# Substitutions in a nanobody designed against a MEDS domain-containing protein

The target, a MEDS domain-containing protein from Bacteroidota: MEPESRHQCFIYEGSPSQKLPVLAAIIKHKLDEGYRCLYLNSAPMVAGMGSTLAALGVDLASEIATSRLILSSEPVSSGGDFNSKEMLGKLEDSLNQAISDGYKGLWASGDMTWEFGSGKDFSKLLEYELGLEEIFIRRKELCGVCQYHQDTLPQDVMRQSLLVHSSIVISDTLTRINPNYLKSTWPADLNTSHALDEMLASLCGNIK

The starting nanobody, numbered sequentially along its chain: EVQLVESGGGLVQAGGSLRLSCVASGITISNSQVAWYRQPPGNERDWVATIYDDTTVYADSVKGRFTVSRDNAKNTLYLQMNSLEPEDTATYYCWDLGRFIWGQGTLVTVSS

All structures and binding effects described here are computed predictions, not measurements.

1. The variant carrying R99K and F100Y, both in CDR3, is predicted to be a severely compromised binder. In the starting design, R99 forms a salt bridge with target E74, and F100 lies against target L38, V76, M87, K90 and S94. Lysine keeps the charge, while tyrosine adds a hydroxyl that may be hard to bury among largely nonpolar neighbours. The variant has no reliable pose, so neither substitution can be singled out.

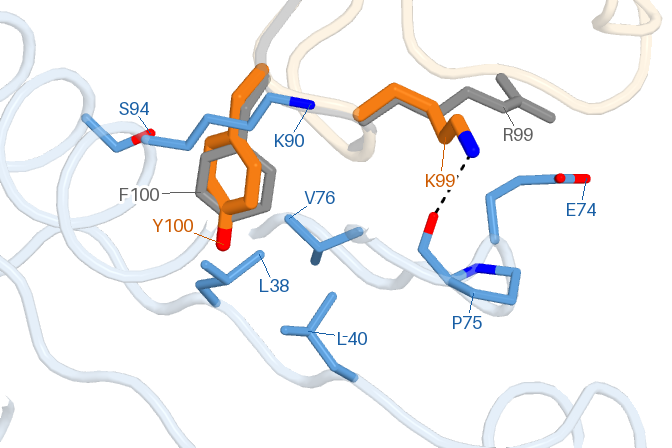
R99K and F100Y near target L38, E74, V76 and K90, with old side chains in gray, new ones in orange and target residues in blue. The close-ups each come from a single predicted structure, whose polar contacts are dashed; the text follows the consensus of the predictions, so the two can differ.

2. On this prediction, Y52D in CDR2 and I101T in CDR3 would together make binding much weaker. The ring of Y52 rests on target I64, a hydrophobic helix residue for which a charged aspartate is probably a poor partner. Binder I101 only grazes target K90. The model cannot place this variant with confidence, and the starting design remains the parent sequence.

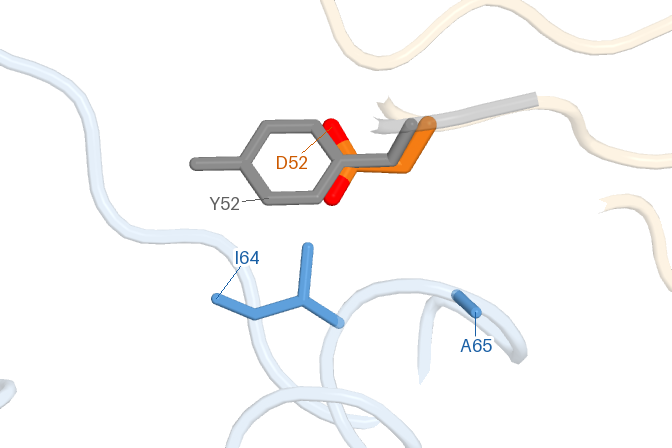
Y52D beside target I64 and A65.

3. With V34I in CDR1 and G98Q in CDR3, the binder outperforms the parent sequence in predicted binding. G98 offers only a backbone hydrogen bond to target S72. Glutamine keeps that bond, packs against S72 and adds a hydrogen bond to the backbone of target L71, although binder Q33 loses contact with target I70 and F100 with target M87. A firmer hold on the L71–S72 strand is a plausible explanation, but V34I, which makes no lasting contact, could contribute indirectly. Both substitutions are carried forward.

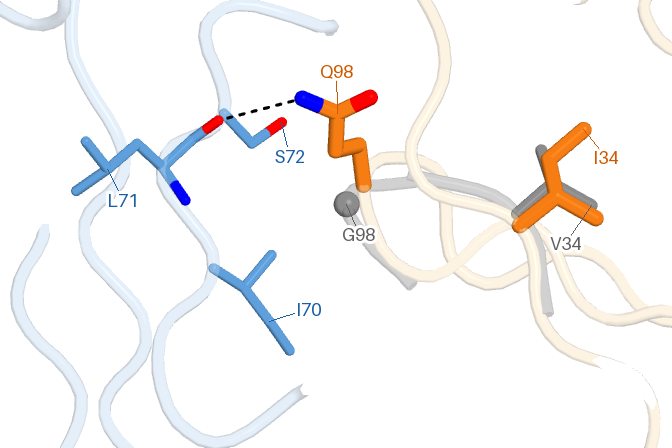
G98Q and V34I, shown with target I70, L71 and S72.

4. Taken together, Y52N and R99S are expected to bind the target less tightly than the parent sequence. N52 still touches target I64, and S99 still touches target E74, but the salt bridge is gone. Binder F100 also trades target V76 for M87. Losing the charge pair may account for the decline, as may replacing an aromatic ring with a small amide beside I64.

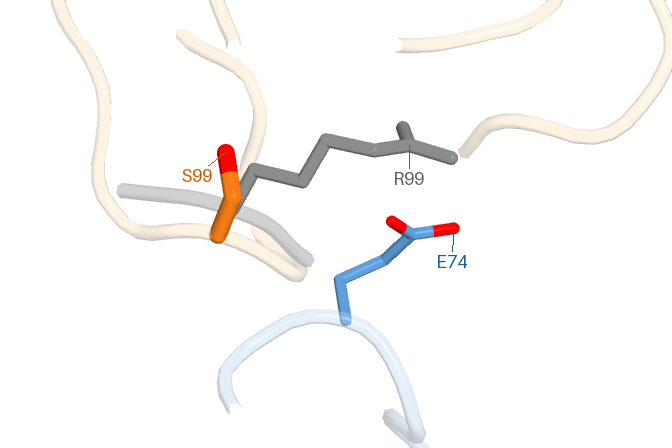
R99S beside target E74.

5. The variant combining T50W in CDR2 with Q98M and F100E behaves in the model as a greatly impaired binder. In the parent, T50 packs against target A65 and hydrogen-bonds to target S67, a place where tryptophan may not fit. Methionine lacks the amide with which Q98 reaches the target backbone, and glutamate brings a charge to the site of F100, beside target L38 and V76. No dependable pose emerges, and any of the three could be responsible.

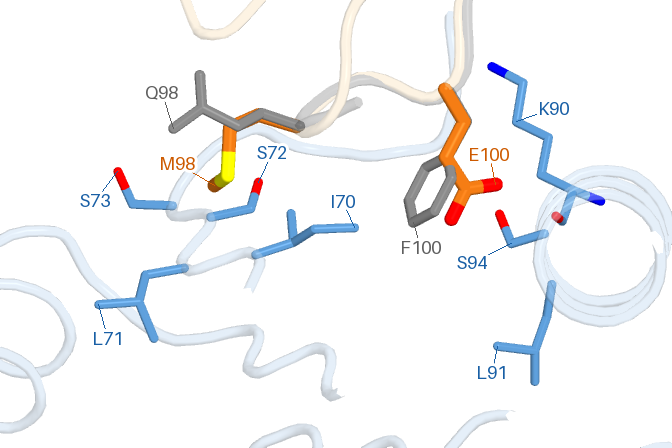
F100E and Q98M, laid onto the parent's pose, near target L71, S72, K90 and S94.

6. By this calculation, V57I in CDR2 would weaken binding sharply. V57 sits against A65 and T66 on a target helix. Isoleucine is only one carbon larger, yet it keeps just the A65 contact and the binder's pose shifts. This suggests that there is no spare room between this part of CDR2 and the helix.

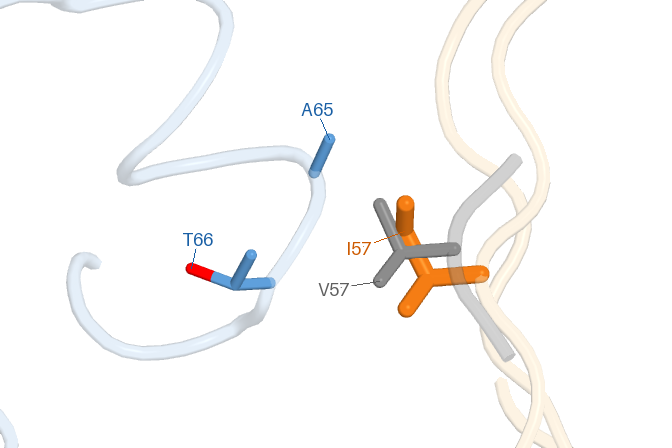
V57I beside target A65 and T66.

7. The binder carrying V57G surpasses the parent sequence in predicted binding. Glycine gives up valine's packing and only brushes target A65, but contacts appear elsewhere. Framework Y37 hydrogen-bonds to target R36, framework W47 packs against target T66, and CDR2 residue T55 reaches target A61. Removing the side chain seems to let the surrounding surface settle closer, in keeping with the penalty for isoleucine. V57G joins the parent sequence.

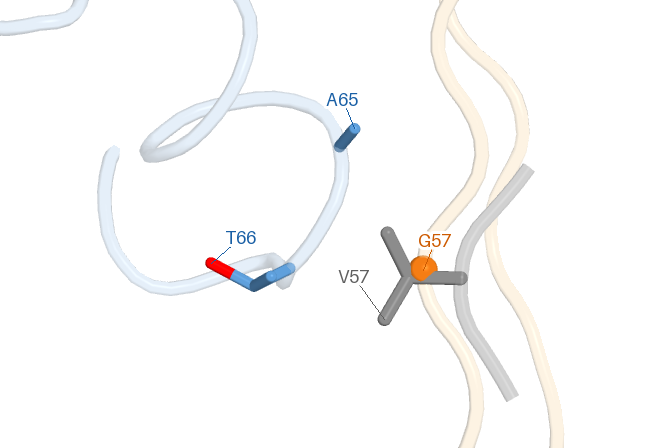
V57G beside target A65 and T66.

8. Taken alone, T50I is predicted to leave the binder holding the target far less tightly than the parent sequence does. Threonine both packs against target A65 and hydrogen-bonds to the loop residue S67. Isoleucine keeps the branched shape but replaces the hydroxyl with a larger, nonpolar group. The variant finds no reliable pose, which could reflect the lost bond, crowding, or both.

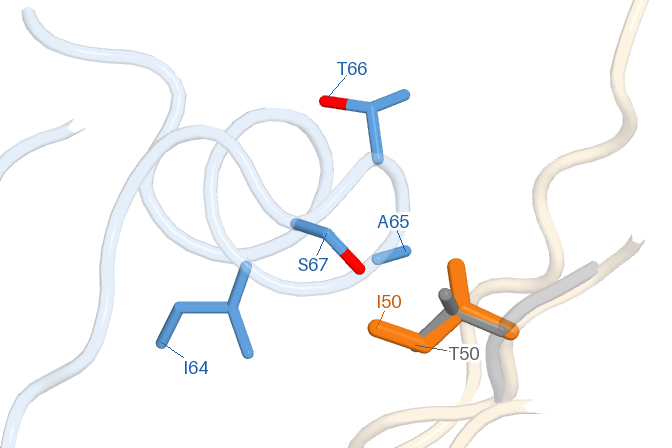
T50I, laid onto the parent's pose, near target A65, T66 and S67.

9. The variant with Y52F and F100Y is modelled as a much poorer binder. F52 keeps the contact with target I64. Y100, however, touches only target K90 and S94, losing phenylalanine's contacts with L38 and V76, and framework W102 loses its hydrogen bond to target D93. The added hydroxyl may keep the ring out of its hydrophobic site. That reading also fits trial 1, although F100Y is never tested alone.

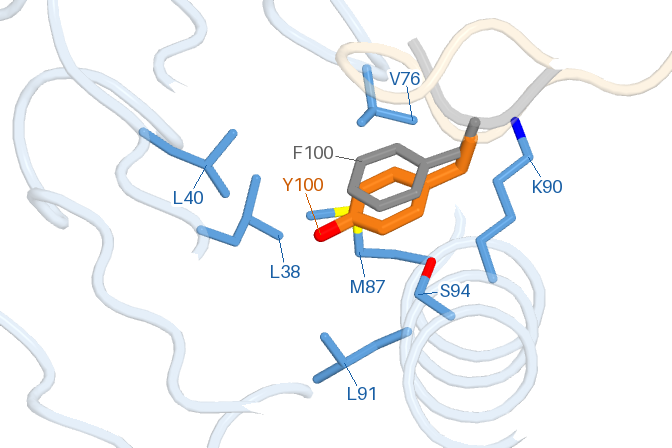
F100Y among target L38, V76, K90 and S94.

10. On this prediction, Q33R in CDR1 together with Q98G would make binding far weaker. Binder Q33 hydrogen-bonds to the backbone of target I64 and L69 and packs against I64 and I70. Arginine is longer and cannot accept hydrogen bonds through its side chain, so it is unlikely to copy this arrangement. Q98G removes the side chain that reaches target L71. With no trustworthy pose, the two effects cannot be separated.

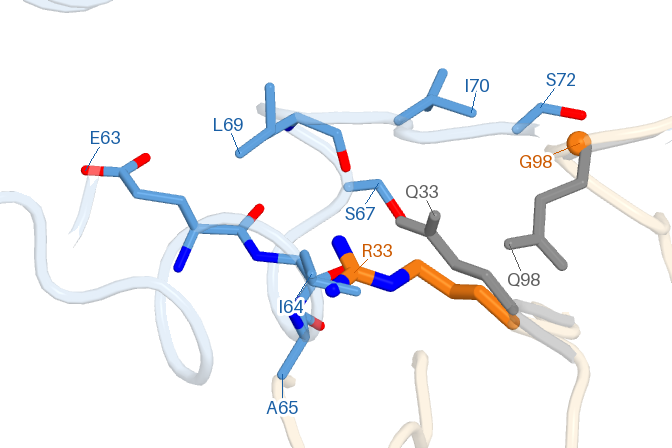
Q33R and Q98G, laid onto the parent's pose, near target I64, L69, I70 and S72.

11. The binder carrying T55A roughly matches the parent sequence in predicted binding. T55 lies against target A61 and A65, whereas alanine keeps only A61. Neither the threonine hydroxyl nor its contact with A65 appears to contribute much, in contrast to the sensitivity of position 50 beside the same helix. The parent sequence keeps T55.

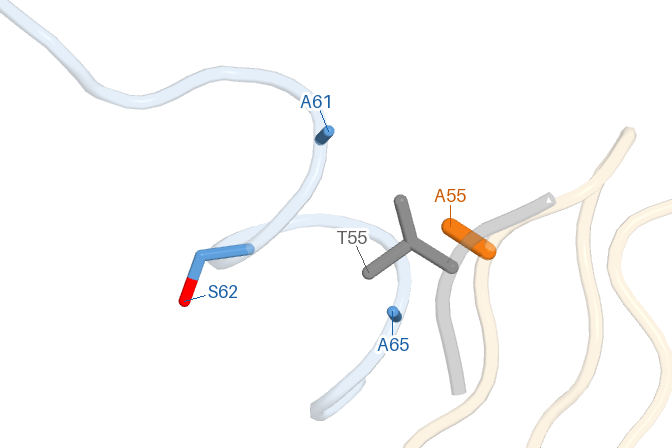
T55A beside target A61 and A65.

12. On its own, the L97T variant is expected to bind less tightly than the parent sequence. In CDR3, L97 spans target S67 and I70, while the shorter, more polar threonine reaches only I70. Binder T50 gains a hydrogen bond to the backbone of target A65, but this apparently does not make up for the reduced hydrophobic cover.

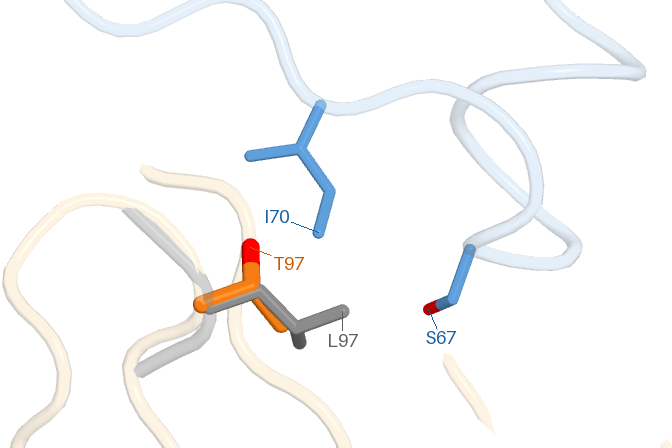
L97T beside target S67 and I70.

13. Variant T50L behaves in the prediction as a badly compromised binder, with no pose that can be trusted. Like isoleucine, leucine is larger than threonine and cannot hydrogen-bond to target S67. Since differently branched side chains fail alike, the site beside target A65 probably needs small size, a hydroxyl, or both.

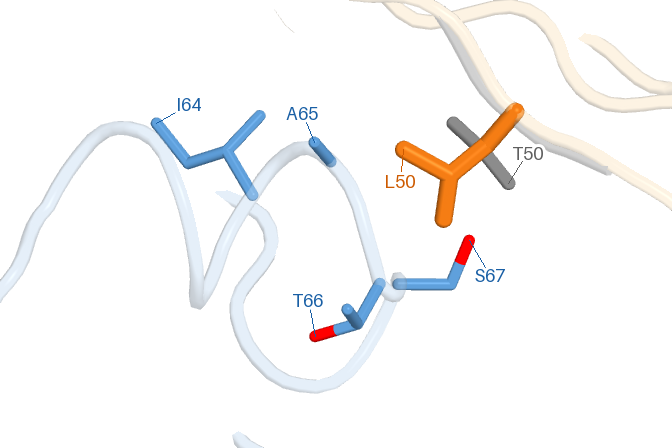
T50L, laid onto the parent's pose, near target A65, T66 and S67.

14. By this calculation, S30T in CDR1 with D54E and T55S in CDR2 would make binding stronger. Positions 30 and 54 make no persistent target contact before or after, and S55 only skims target A61 and A65, where threonine packs against both. Binder F100 exchanges target S94 for the more hydrophobic L40. These contacts do not clearly explain the gain, and no single substitution can be credited. All three are carried forward.

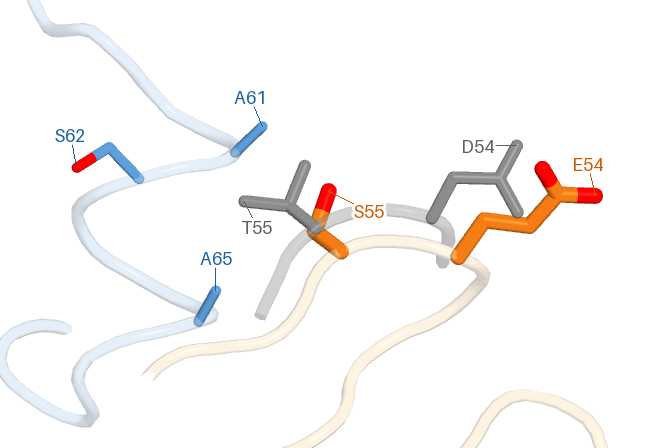
T55S and D54E, shown with target A61, S62 and A65.

15. With S55T and G57V, which restore two starting residues, the binder falls short of the parent sequence in predicted binding. In the parent, G57 now forms a backbone-to-backbone hydrogen bond with target A65. In the variant, T55 packs against A65 and V57 against A65 and T66, but that bond disappears, along with the contacts of W47 with target T66 and F100 with target L40. As in trials 6 and 7, bulk at position 57 seems to prevent a close approach, though S55T may share the cost.

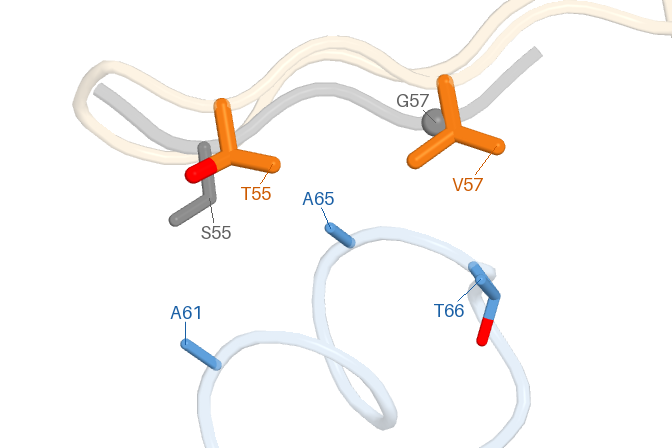
G57V and S55T beside target A61, A65 and T66.

16. Taken together, Q33R and R99N are predicted to bind far less tightly than the parent sequence. Arginine replaces the glutamine that bonds to the backbone of target I64 and L69, and neutral asparagine cannot form a salt bridge with target E74. No convincing pose is found. Losing that bridge in trial 4 does less harm, which casts suspicion on Q33R without isolating it.

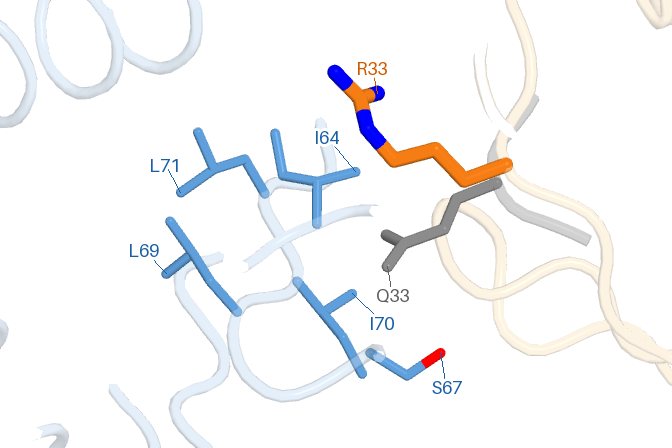
Q33R near target I64, S67, L69 and I70.

The best design overall comes from trial 14. It carries S30T, V34I, D54E, T55S, V57G and G98Q, has a confidently modelled interface, and is predicted to bind far better than the starting design.

Its sequence: EVQLVESGGGLVQAGGSLRLSCVASGITITNSQIAWYRQPPGNERDWVATIYDESTGYADSVKGRFTVSRDNAKNTLYLQMNSLEPEDTATYYCWDLQRFIWGQGTLVTVSS

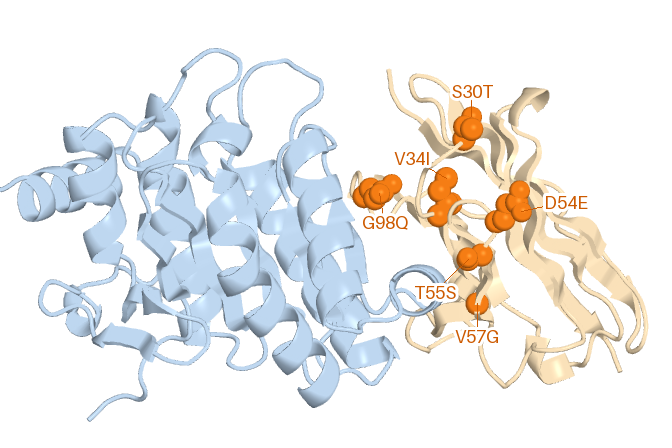
The final complex, with the target in pale blue, the binder in pale orange and side chains that differ from the start as orange spheres.

Against the target helix bearing A61 to T66, the predictions favor a close fit made with small residues. Glycine at binder position 57 allows a backbone bond to A65, threonine at 50 bonds to S67, and position 55 tolerates alanine or serine. Larger hydrophobic side chains at 50 or 57 are best avoided.

Along the target strand from L69 to S72, the predictions favor glutamines at binder positions 33 and 98, which hydrogen-bond to the backbone, and leucine at 97 to cover I70. They also favor tyrosine at 52 against target I64, arginine at 99 opposite target E74, and phenylalanine at 100 against target L38, L40 and K90. Variants with arginine at 33, a polar or charged group at 100, or a replacement at 52 or 99 all fare worse, although each carries other substitutions too.

The remaining modelled contacts come from binder Y37, R45, W95 and W102, which meet the target helix bearing D93, Q97 and D101, and from W47 on target T66. No trial changes these residues, so the predictions offer no reason to replace them.